The target is the small subunit of bacterial exodeoxyribonuclease 7, an enzyme that degrades single-stranded DNA. The site lies almost entirely on helices, where leucines, valines, methionines and aromatic rings sit among charged side chains. The minibinder, 78 residues long, lays two helices along it.

Target sequence: MKTEFLNGKEENMAKEKKIGLEELLKSEDPAKLMSGIKFENGMHLLEELVAQVEEGGLDLEKAMMSYERGIVVLDHLREVLSRAEQKLQVVQSDASGR

Starting binder: QVKSLSKYSKDQKKLMALLKPLLRLAKAMKKKLKKVEDGEMTSEEIQAFLKEIEAEEEEAEEEFEEVLEEAAREAASQ

Co-folded model of the target and the binder:
Amino acid sequence: MKTEFLNGKEENMAKEKKIGLEELLKSEDPAKLMSGIKFENGMHLLEELVAQVEEGGLDLEKAMMSYERGIVVLDHLREVLSRAEQKLQVVQSDASGR
Amino acid sequence: QVKSLSKYSKDQKKLMALLKPLLRLAKAMKKKLKKVEDGEMTSEEIQAFLKEIEAEEEEAEEEFEEVLEEAAREAASQ
């Protein structure tokens, strides 16, 4: 039983980490939860947040929470792009001969 | 009753006005990431774009704080 979970964890290390909207909204530390999340998953989370608020029926407190979680997602997406930029700096330095 | 529903709709509309720009910014970043992956952008261009995104986020957060304060006042008065 436990051996199957260990094998599944090794496969997950080779696969993309993904989270859903429920996990994002329930998390006590959403910035840490977003660690390792790919850009596309973050985009979908933000789309879902917007759709949820657009449907209506949320009380104001939950709608404000959705905005705050949207900011956390956006910050993560900025980090992903920033890491891609830093990778370019390393490549450009090498190309120029140091 | 109708007055109350009108105020609720106004607050929800303001929150939507804050959320949609976030999605717009994310879509803009997706386009830039694709250009980076295709080798079409320099590090300097991405740095400038990221600074623009950060400034727009700051503006959106200032507007959000205004919505929070108004909502808190309305909730207190019921």

Every structure and binding effect here is computed, and would need an experiment to confirm it. Each round makes one or more swaps in the template, the best binder so far, and is judged against it.

We begin by mutating tyrosine 8 to leucine, and predicted binding is preserved. The tyrosine, early in the first helix, has no steady partner, and the leucine only grazes the target's Gly56, so little is at stake. The template keeps Tyr8.

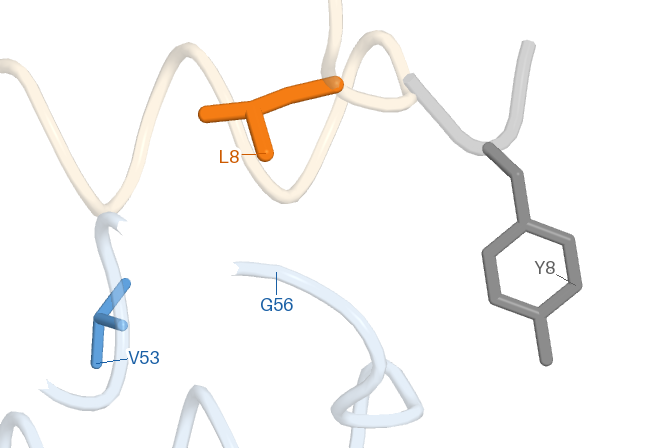
Tyrosine 8 to leucine near the target's Val53 and Gly56, with the old binder overlaid on the new pose, the old side chain gray, the new one orange and target residues blue. Dashes in these pictures mark polar contacts in a single prediction; the text counts only contacts that most of the models share.

Leucine 15 to isoleucine, methionine 16 to leucine, leucine 22 to isoleucine and lysine 30 to arginine, all in the first helix: a better predicted binder. Ile15 adds the target's Met64 to its contact with Ala63, while Leu16 keeps the target's Val53 and Glu54 but releases Val50. Ile22 stays on the target's Leu46 and Ile71, trading Tyr67 and Gly70 for Leu74. Arg30 holds on to the target's Phe39 and picks up Met43, though the lysine's salt bridge to Glu40 is absent in this model. The reshaped side chains may fit the hydrophobic surface more closely, but none can be credited alone. All four enter the template.

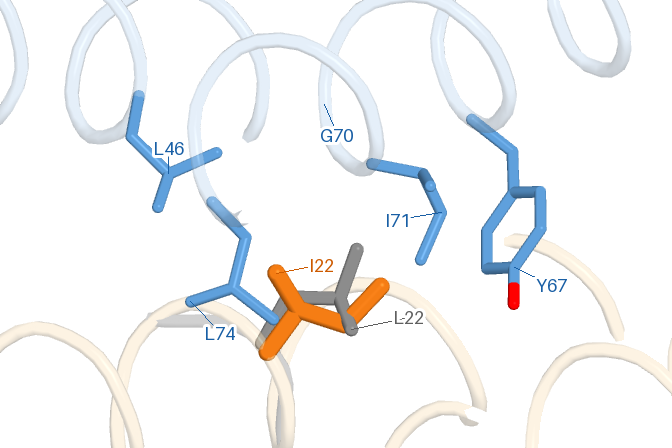
Leucine 22 to isoleucine among the target's Leu46, Tyr67, Gly70, Ile71 and Leu74.

Checked in silico, glutamate 57 to glutamine looks like a wash. From the second helix, the glutamate forms a salt bridge with the target's Arg78 but also sits near the like-charged Asp75. Glutamine hydrogen-bonds to both and still rests on the target's Ile71 and Leu74. Losing an attraction and a repulsion together plausibly evens out, and Glu57 stays.

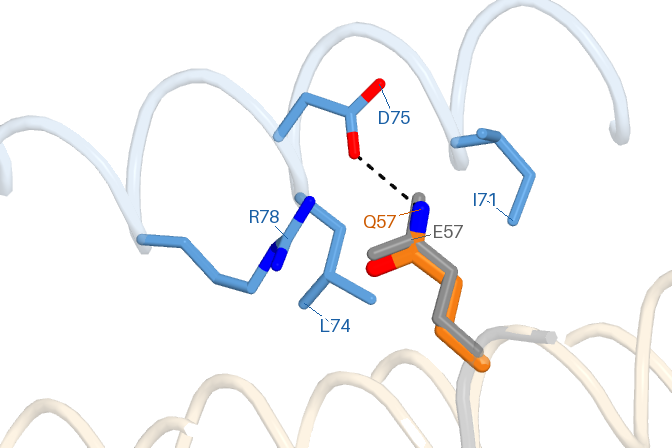
Glutamate 57 to glutamine beside the target's Ile71, Leu74, Asp75 and Arg78.

The model says methionine 41 to leucine leaves the interface about as strong as before. This residue is in the binder's loop, and either side chain merely brushes the target's Leu88. The binder's Val36 slips off the target's Ala84 at no evident cost. The swap is not kept.

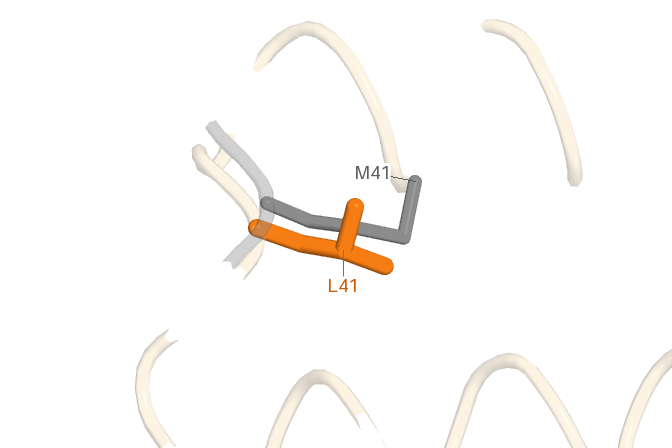
Methionine 41 to leucine, with no target residue near enough to draw.

Consider glutamate 54 to alanine with glutamate 57 to lysine, a pair that tends to leave predicted binding alone. Binder position 54 hardly reaches the target's Arg78 in either form. Lys57 reverses the glutamate's arrangement, pairing with the target's Asp75 and facing a like charge in Arg78. With opposite charges side by side, either sign seems to find one partner and one opponent. The template is unchanged.

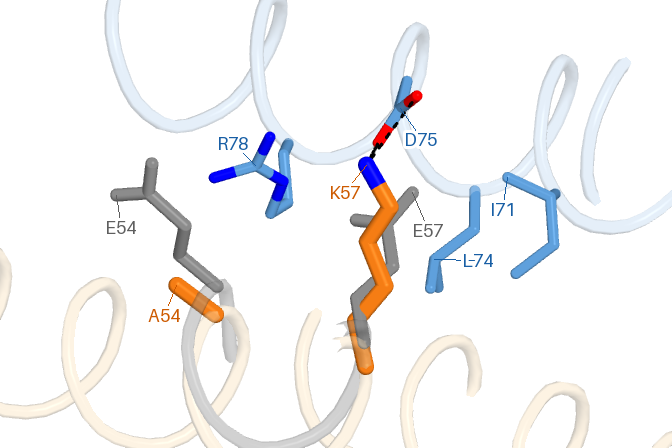
Glutamate 54 to alanine and glutamate 57 to lysine, with the target's Ile71, Leu74, Asp75 and Arg78.

We mutate alanine 26 to glutamine and glutamate 57 to lysine, and predicted binding is sharply diminished. Ala26, in the first helix, simply rests on the target's Met43. Glutamine hydrogen-bonds to that residue's backbone and pushes in against the target's Leu46 and Leu77, while Lys57 again pairs with Asp75. Since the lysine was tolerated in the previous round, albeit in different company, suspicion falls on Gln26: one hydrogen bond may not repay burying a long polar side chain among leucines. Both swaps are dropped.

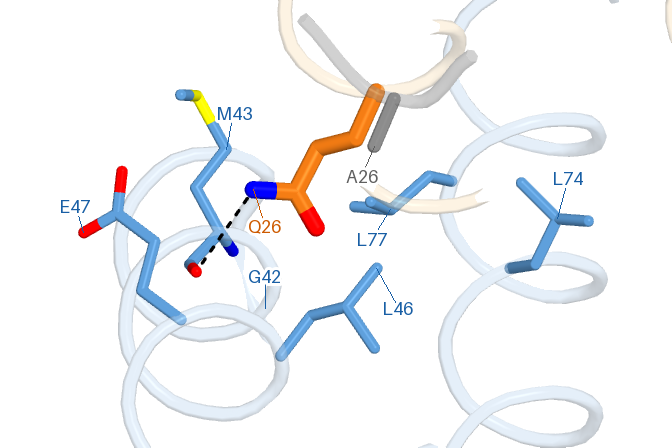
Alanine 26 to glutamine amid the target's Gly42, Met43, Leu46, Glu47, Leu74 and Leu77.

Valine 36 to alanine with leucine 68 to tyrosine: no real change in predicted binding. At the end of the first helix, the alanine gives up the target's Ala84 and only skims Leu88. On the second, tyrosine lies on the target's Met64 as leucine did. These look like forgiving, peripheral positions, and the template stands.

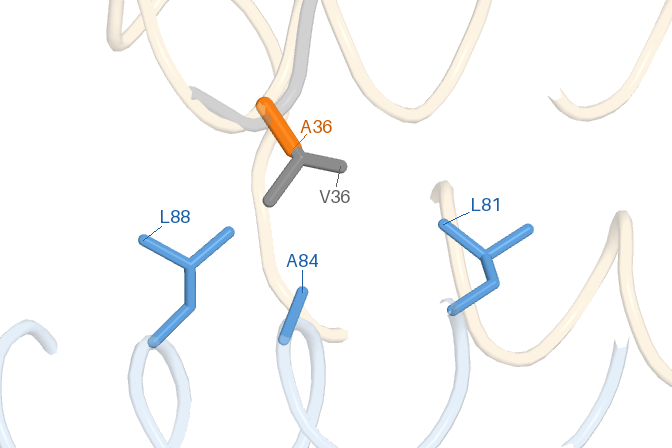
Valine 36 to alanine near the target's Leu81, Ala84 and Leu88.

Checked in silico, leucine 18 to phenylalanine, leucine 50 to isoleucine, phenylalanine 64 to methionine and leucine 68 to glutamate together look like a downgrade. Phe18 still meets the target's Tyr67, and Ile50 keeps the target's Arg78, Leu81 and Ser82. The binder's new Met64, however, retains only Tyr67, where the ring also covered the target's Met64 and Glu68. The new glutamate also lands near the target's Glu68. Thinner packing and charge repulsion are both plausible causes, and the set is discarded.

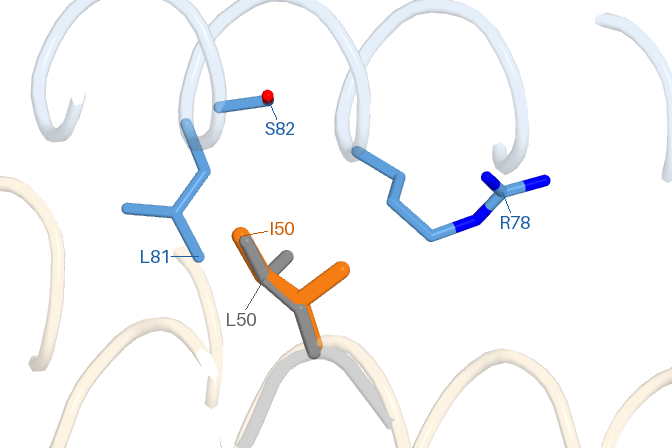
Leucine 50 to isoleucine against the target's Arg78, Leu81 and Ser82.

The model says alanine 60 to isoleucine strengthens the interface. The alanine, in the second helix, engages the target's Tyr67 through a backbone hydrogen bond; isoleucine instead lays its side chain against that tyrosine. Elsewhere, the binder's Gln12 gains a hydrogen bond to the backbone of the target's Val53, and the binder's Phe64 leaves the target's Glu68. This swap stands alone, so the gain is its own, probably from covering the aromatic ring with more nonpolar surface. Ile60 joins the template.

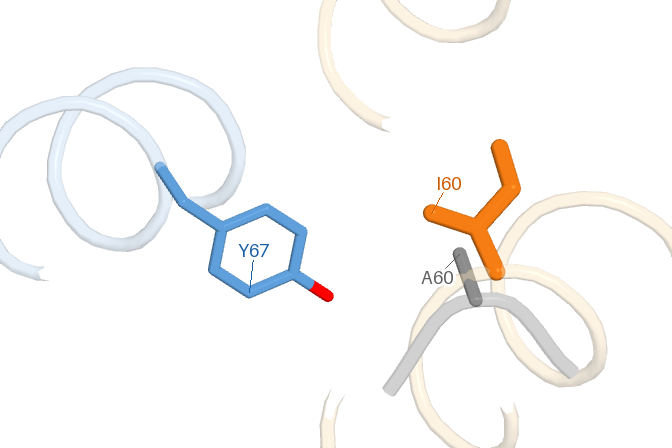
Alanine 60 to isoleucine beside the target's Tyr67.

Consider leucine 18 to asparagine, methionine 29 to tryptophan, serine 43 to alanine and alanine 71 to arginine, which together worsen predicted binding severely. Asn18 puts a polar amide on the target's Tyr67. Trp29 keeps the target's Leu74, Leu77, Arg78 and Leu81 but loses Phe39. Ala43 forfeits the hydrogen bond to the target's Glu85, while Arg71 makes fuller contact with the target's Leu60. The binder's Leu25, Ile46 and Glu57 also lose hydrophobic contacts, as if the bulky tryptophan were wedging the helices apart, though the blame cannot be separated. None is kept.

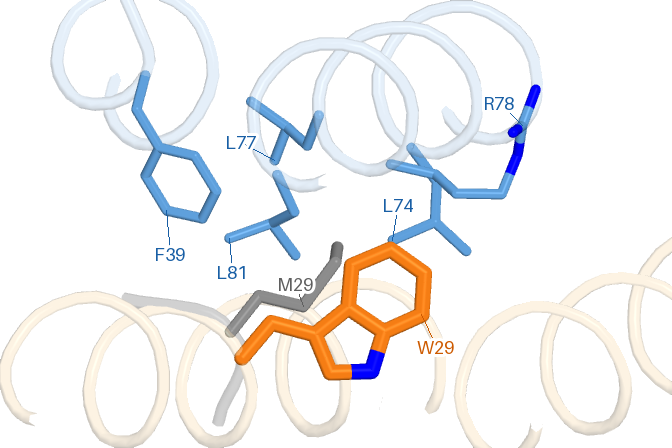
Methionine 29 to tryptophan with the target's Phe39, Leu74, Leu77, Arg78 and Leu81.

We mutate glutamine 12 to methionine, leucine 18 to valine, leucine 23 to methionine and phenylalanine 64 to valine, and predicted binding is diminished. Met12 abandons the target's Gly56 and the hydrogen bond to Val53, turning to Leu58 and Ala63. Met23 keeps the target's Leu46 and Glu47 but loses Val50. The two valines retain their predecessors' partners, including the target's Tyr67, but presumably cover them less well. Any of these could contribute, and the template stays as it is.

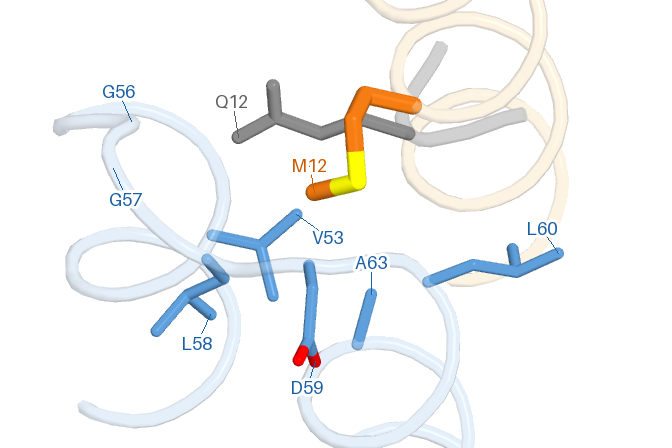
Glutamine 12 to methionine near the target's Val53, Gly56, Leu58, Leu60 and Ala63.

Methionine 29 to leucine: no appreciable change in predicted binding. Leucine lets go of the target's Leu74 but still meets Phe39, Leu77, Arg78 and Leu81, so a similarly sized aliphatic side chain apparently serves. Further away, the binder's Gln12 loses its backbone hydrogen bond and Tyr8 gains one, to the target's Glu54. Met29 remains.

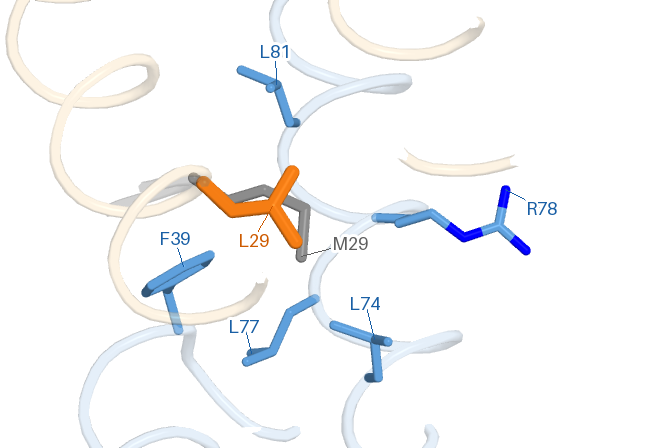
Methionine 29 to leucine among the target's Phe39, Leu74, Leu77, Arg78 and Leu81.

Checked in silico, lysine 20 to tyrosine with isoleucine 46 to threonine looks like an upgrade. In the first helix, Lys20 forms a salt bridge with the target's Glu54; tyrosine hydrogen-bonds to that glutamate and also leans on the target's Val50. The binder's Leu19 now reaches that valine too, as Leu23 withdraws from it. In the second helix, Thr46 keeps the isoleucine's contacts with the target's Leu81 and Glu85. The tyrosine's mix of packing and hydrogen bonding is an appealing explanation, but neither swap is tested alone. Both go into the template.

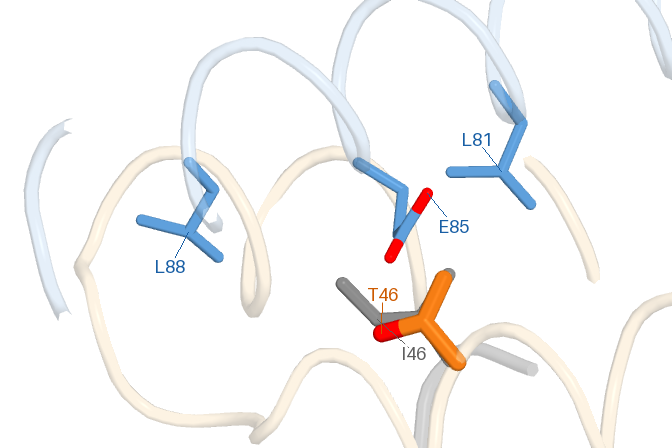
Isoleucine 46 to threonine beside the target's Leu81, Glu85 and Leu88.

The model says alanine 26 to valine leaves binding essentially intact. Valine extends beyond the target's Met43 to Phe39, Leu46 and Leu77, while the binder's Met29 loses the target's Leu74. The pocket seems to admit a compact nonpolar group more readily than glutamine, without rewarding the extra contact. Ala26 stays.

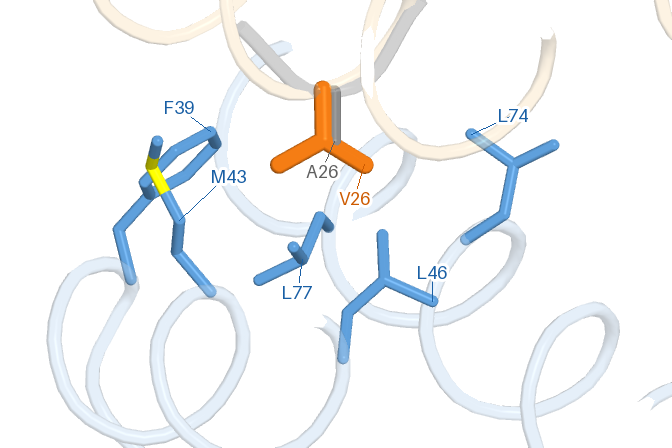
Alanine 26 to valine amid the target's Phe39, Met43, Leu46, Leu74 and Leu77.

Consider isoleucine 53 to valine, which tends to leave predicted binding alone. Both side chains reach from the second helix to the target's Arg78, so the extra carbon seems dispensable. The template keeps Ile53.

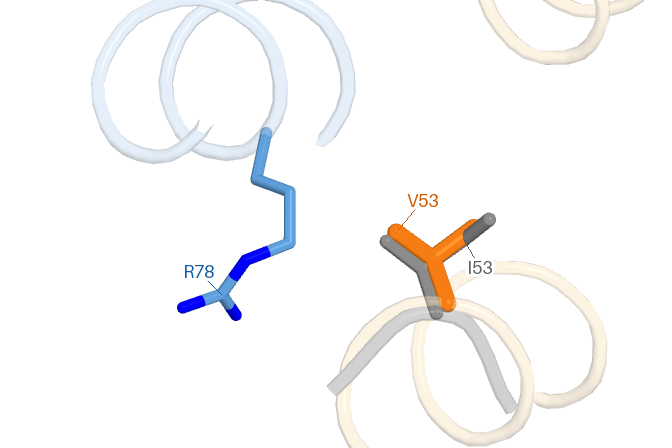
Isoleucine 53 to valine against the target's Arg78.

We mutate serine 43 to glycine and leucine 68 to glutamine, and predicted binding is preserved. At the start of the second helix, glycine gives up the hydrogen bond to the target's Glu85 and most contact with Gln89. Gln68 still lies on the target's Met64. The serine's hydrogen bond thus appears expendable, which makes it a less likely cause of the earlier drop involving Ala43. Neither swap is adopted.

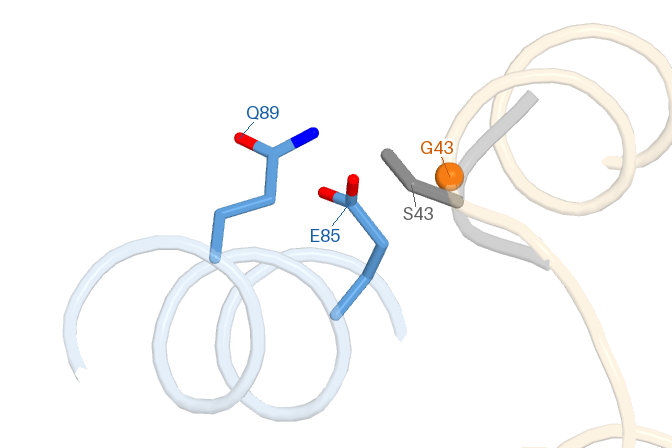
Serine 43 to glycine near the target's Glu85 and Gln89.

Lysine 27 to methionine: no meaningful change in predicted binding. Either side chain makes only glancing contact from the first helix with the target's Met43, so the added hydrophobicity probably has little to work on. Lys27 is retained.

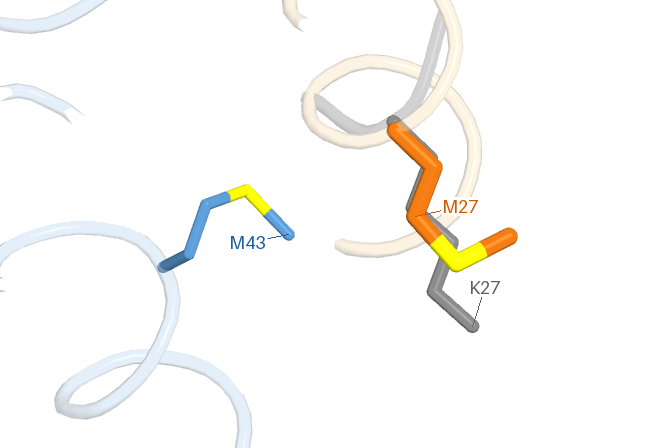
Lysine 27 to methionine near the target's Met43.

The best design is therefore the template carrying Ile15, Leu16, Tyr20, Ile22, Arg30, Thr46 and Ile60. It is predicted to bind far better than the starting design, and its interface is modelled with confidence.

Final binder: QVKSLSKYSKDQKKILALLYPILRLAKAMRKKLKKVEDGEMTSEETQAFLKEIEAEEEEIEEEFEEVLEEAAREAASQ

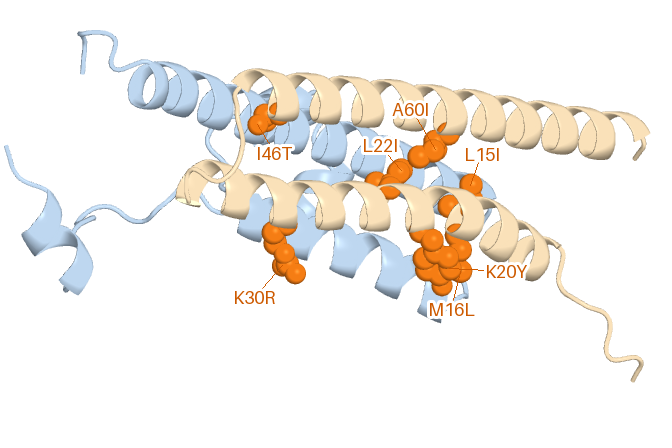
The whole final complex, target pale blue and binder pale orange, with side chains that differ from the start as orange spheres.

What the predictions favor for this target is a continuous, well-fitted hydrophobic face. On the binder's first helix, Ile15, Leu16 and Leu19 gather around the target's Val53, Ile22 spans the target's Leu46 to Leu74, and Met29 and Leu33 cover the target's Phe39 and Leu81. Position 29 takes methionine or leucine, and position 26 alanine or valine. The binder's Leu18, Ile60 and Phe64 surround the target's Tyr67, and isoleucine at 60 is the one gain traced to a single swap.

Along the edges, the favored binder offers side chains that can both pack and make polar contacts: Tyr20 to the target's Glu54, and Arg30 to the target's Phe39, Met43 and, in the final model, Glu40. Binder position 57 accepts either charge or a neutral amide, and changes at 8, 27, 36, 41, 43 and 53 can be made with little predicted effect.

The features to avoid all come from combined swaps, so they are suspicions: a long polar residue at binder position 26, tryptophan at 29, smaller or polar replacements for Leu18 and Phe64, and an acidic side chain next to the target's Glu68.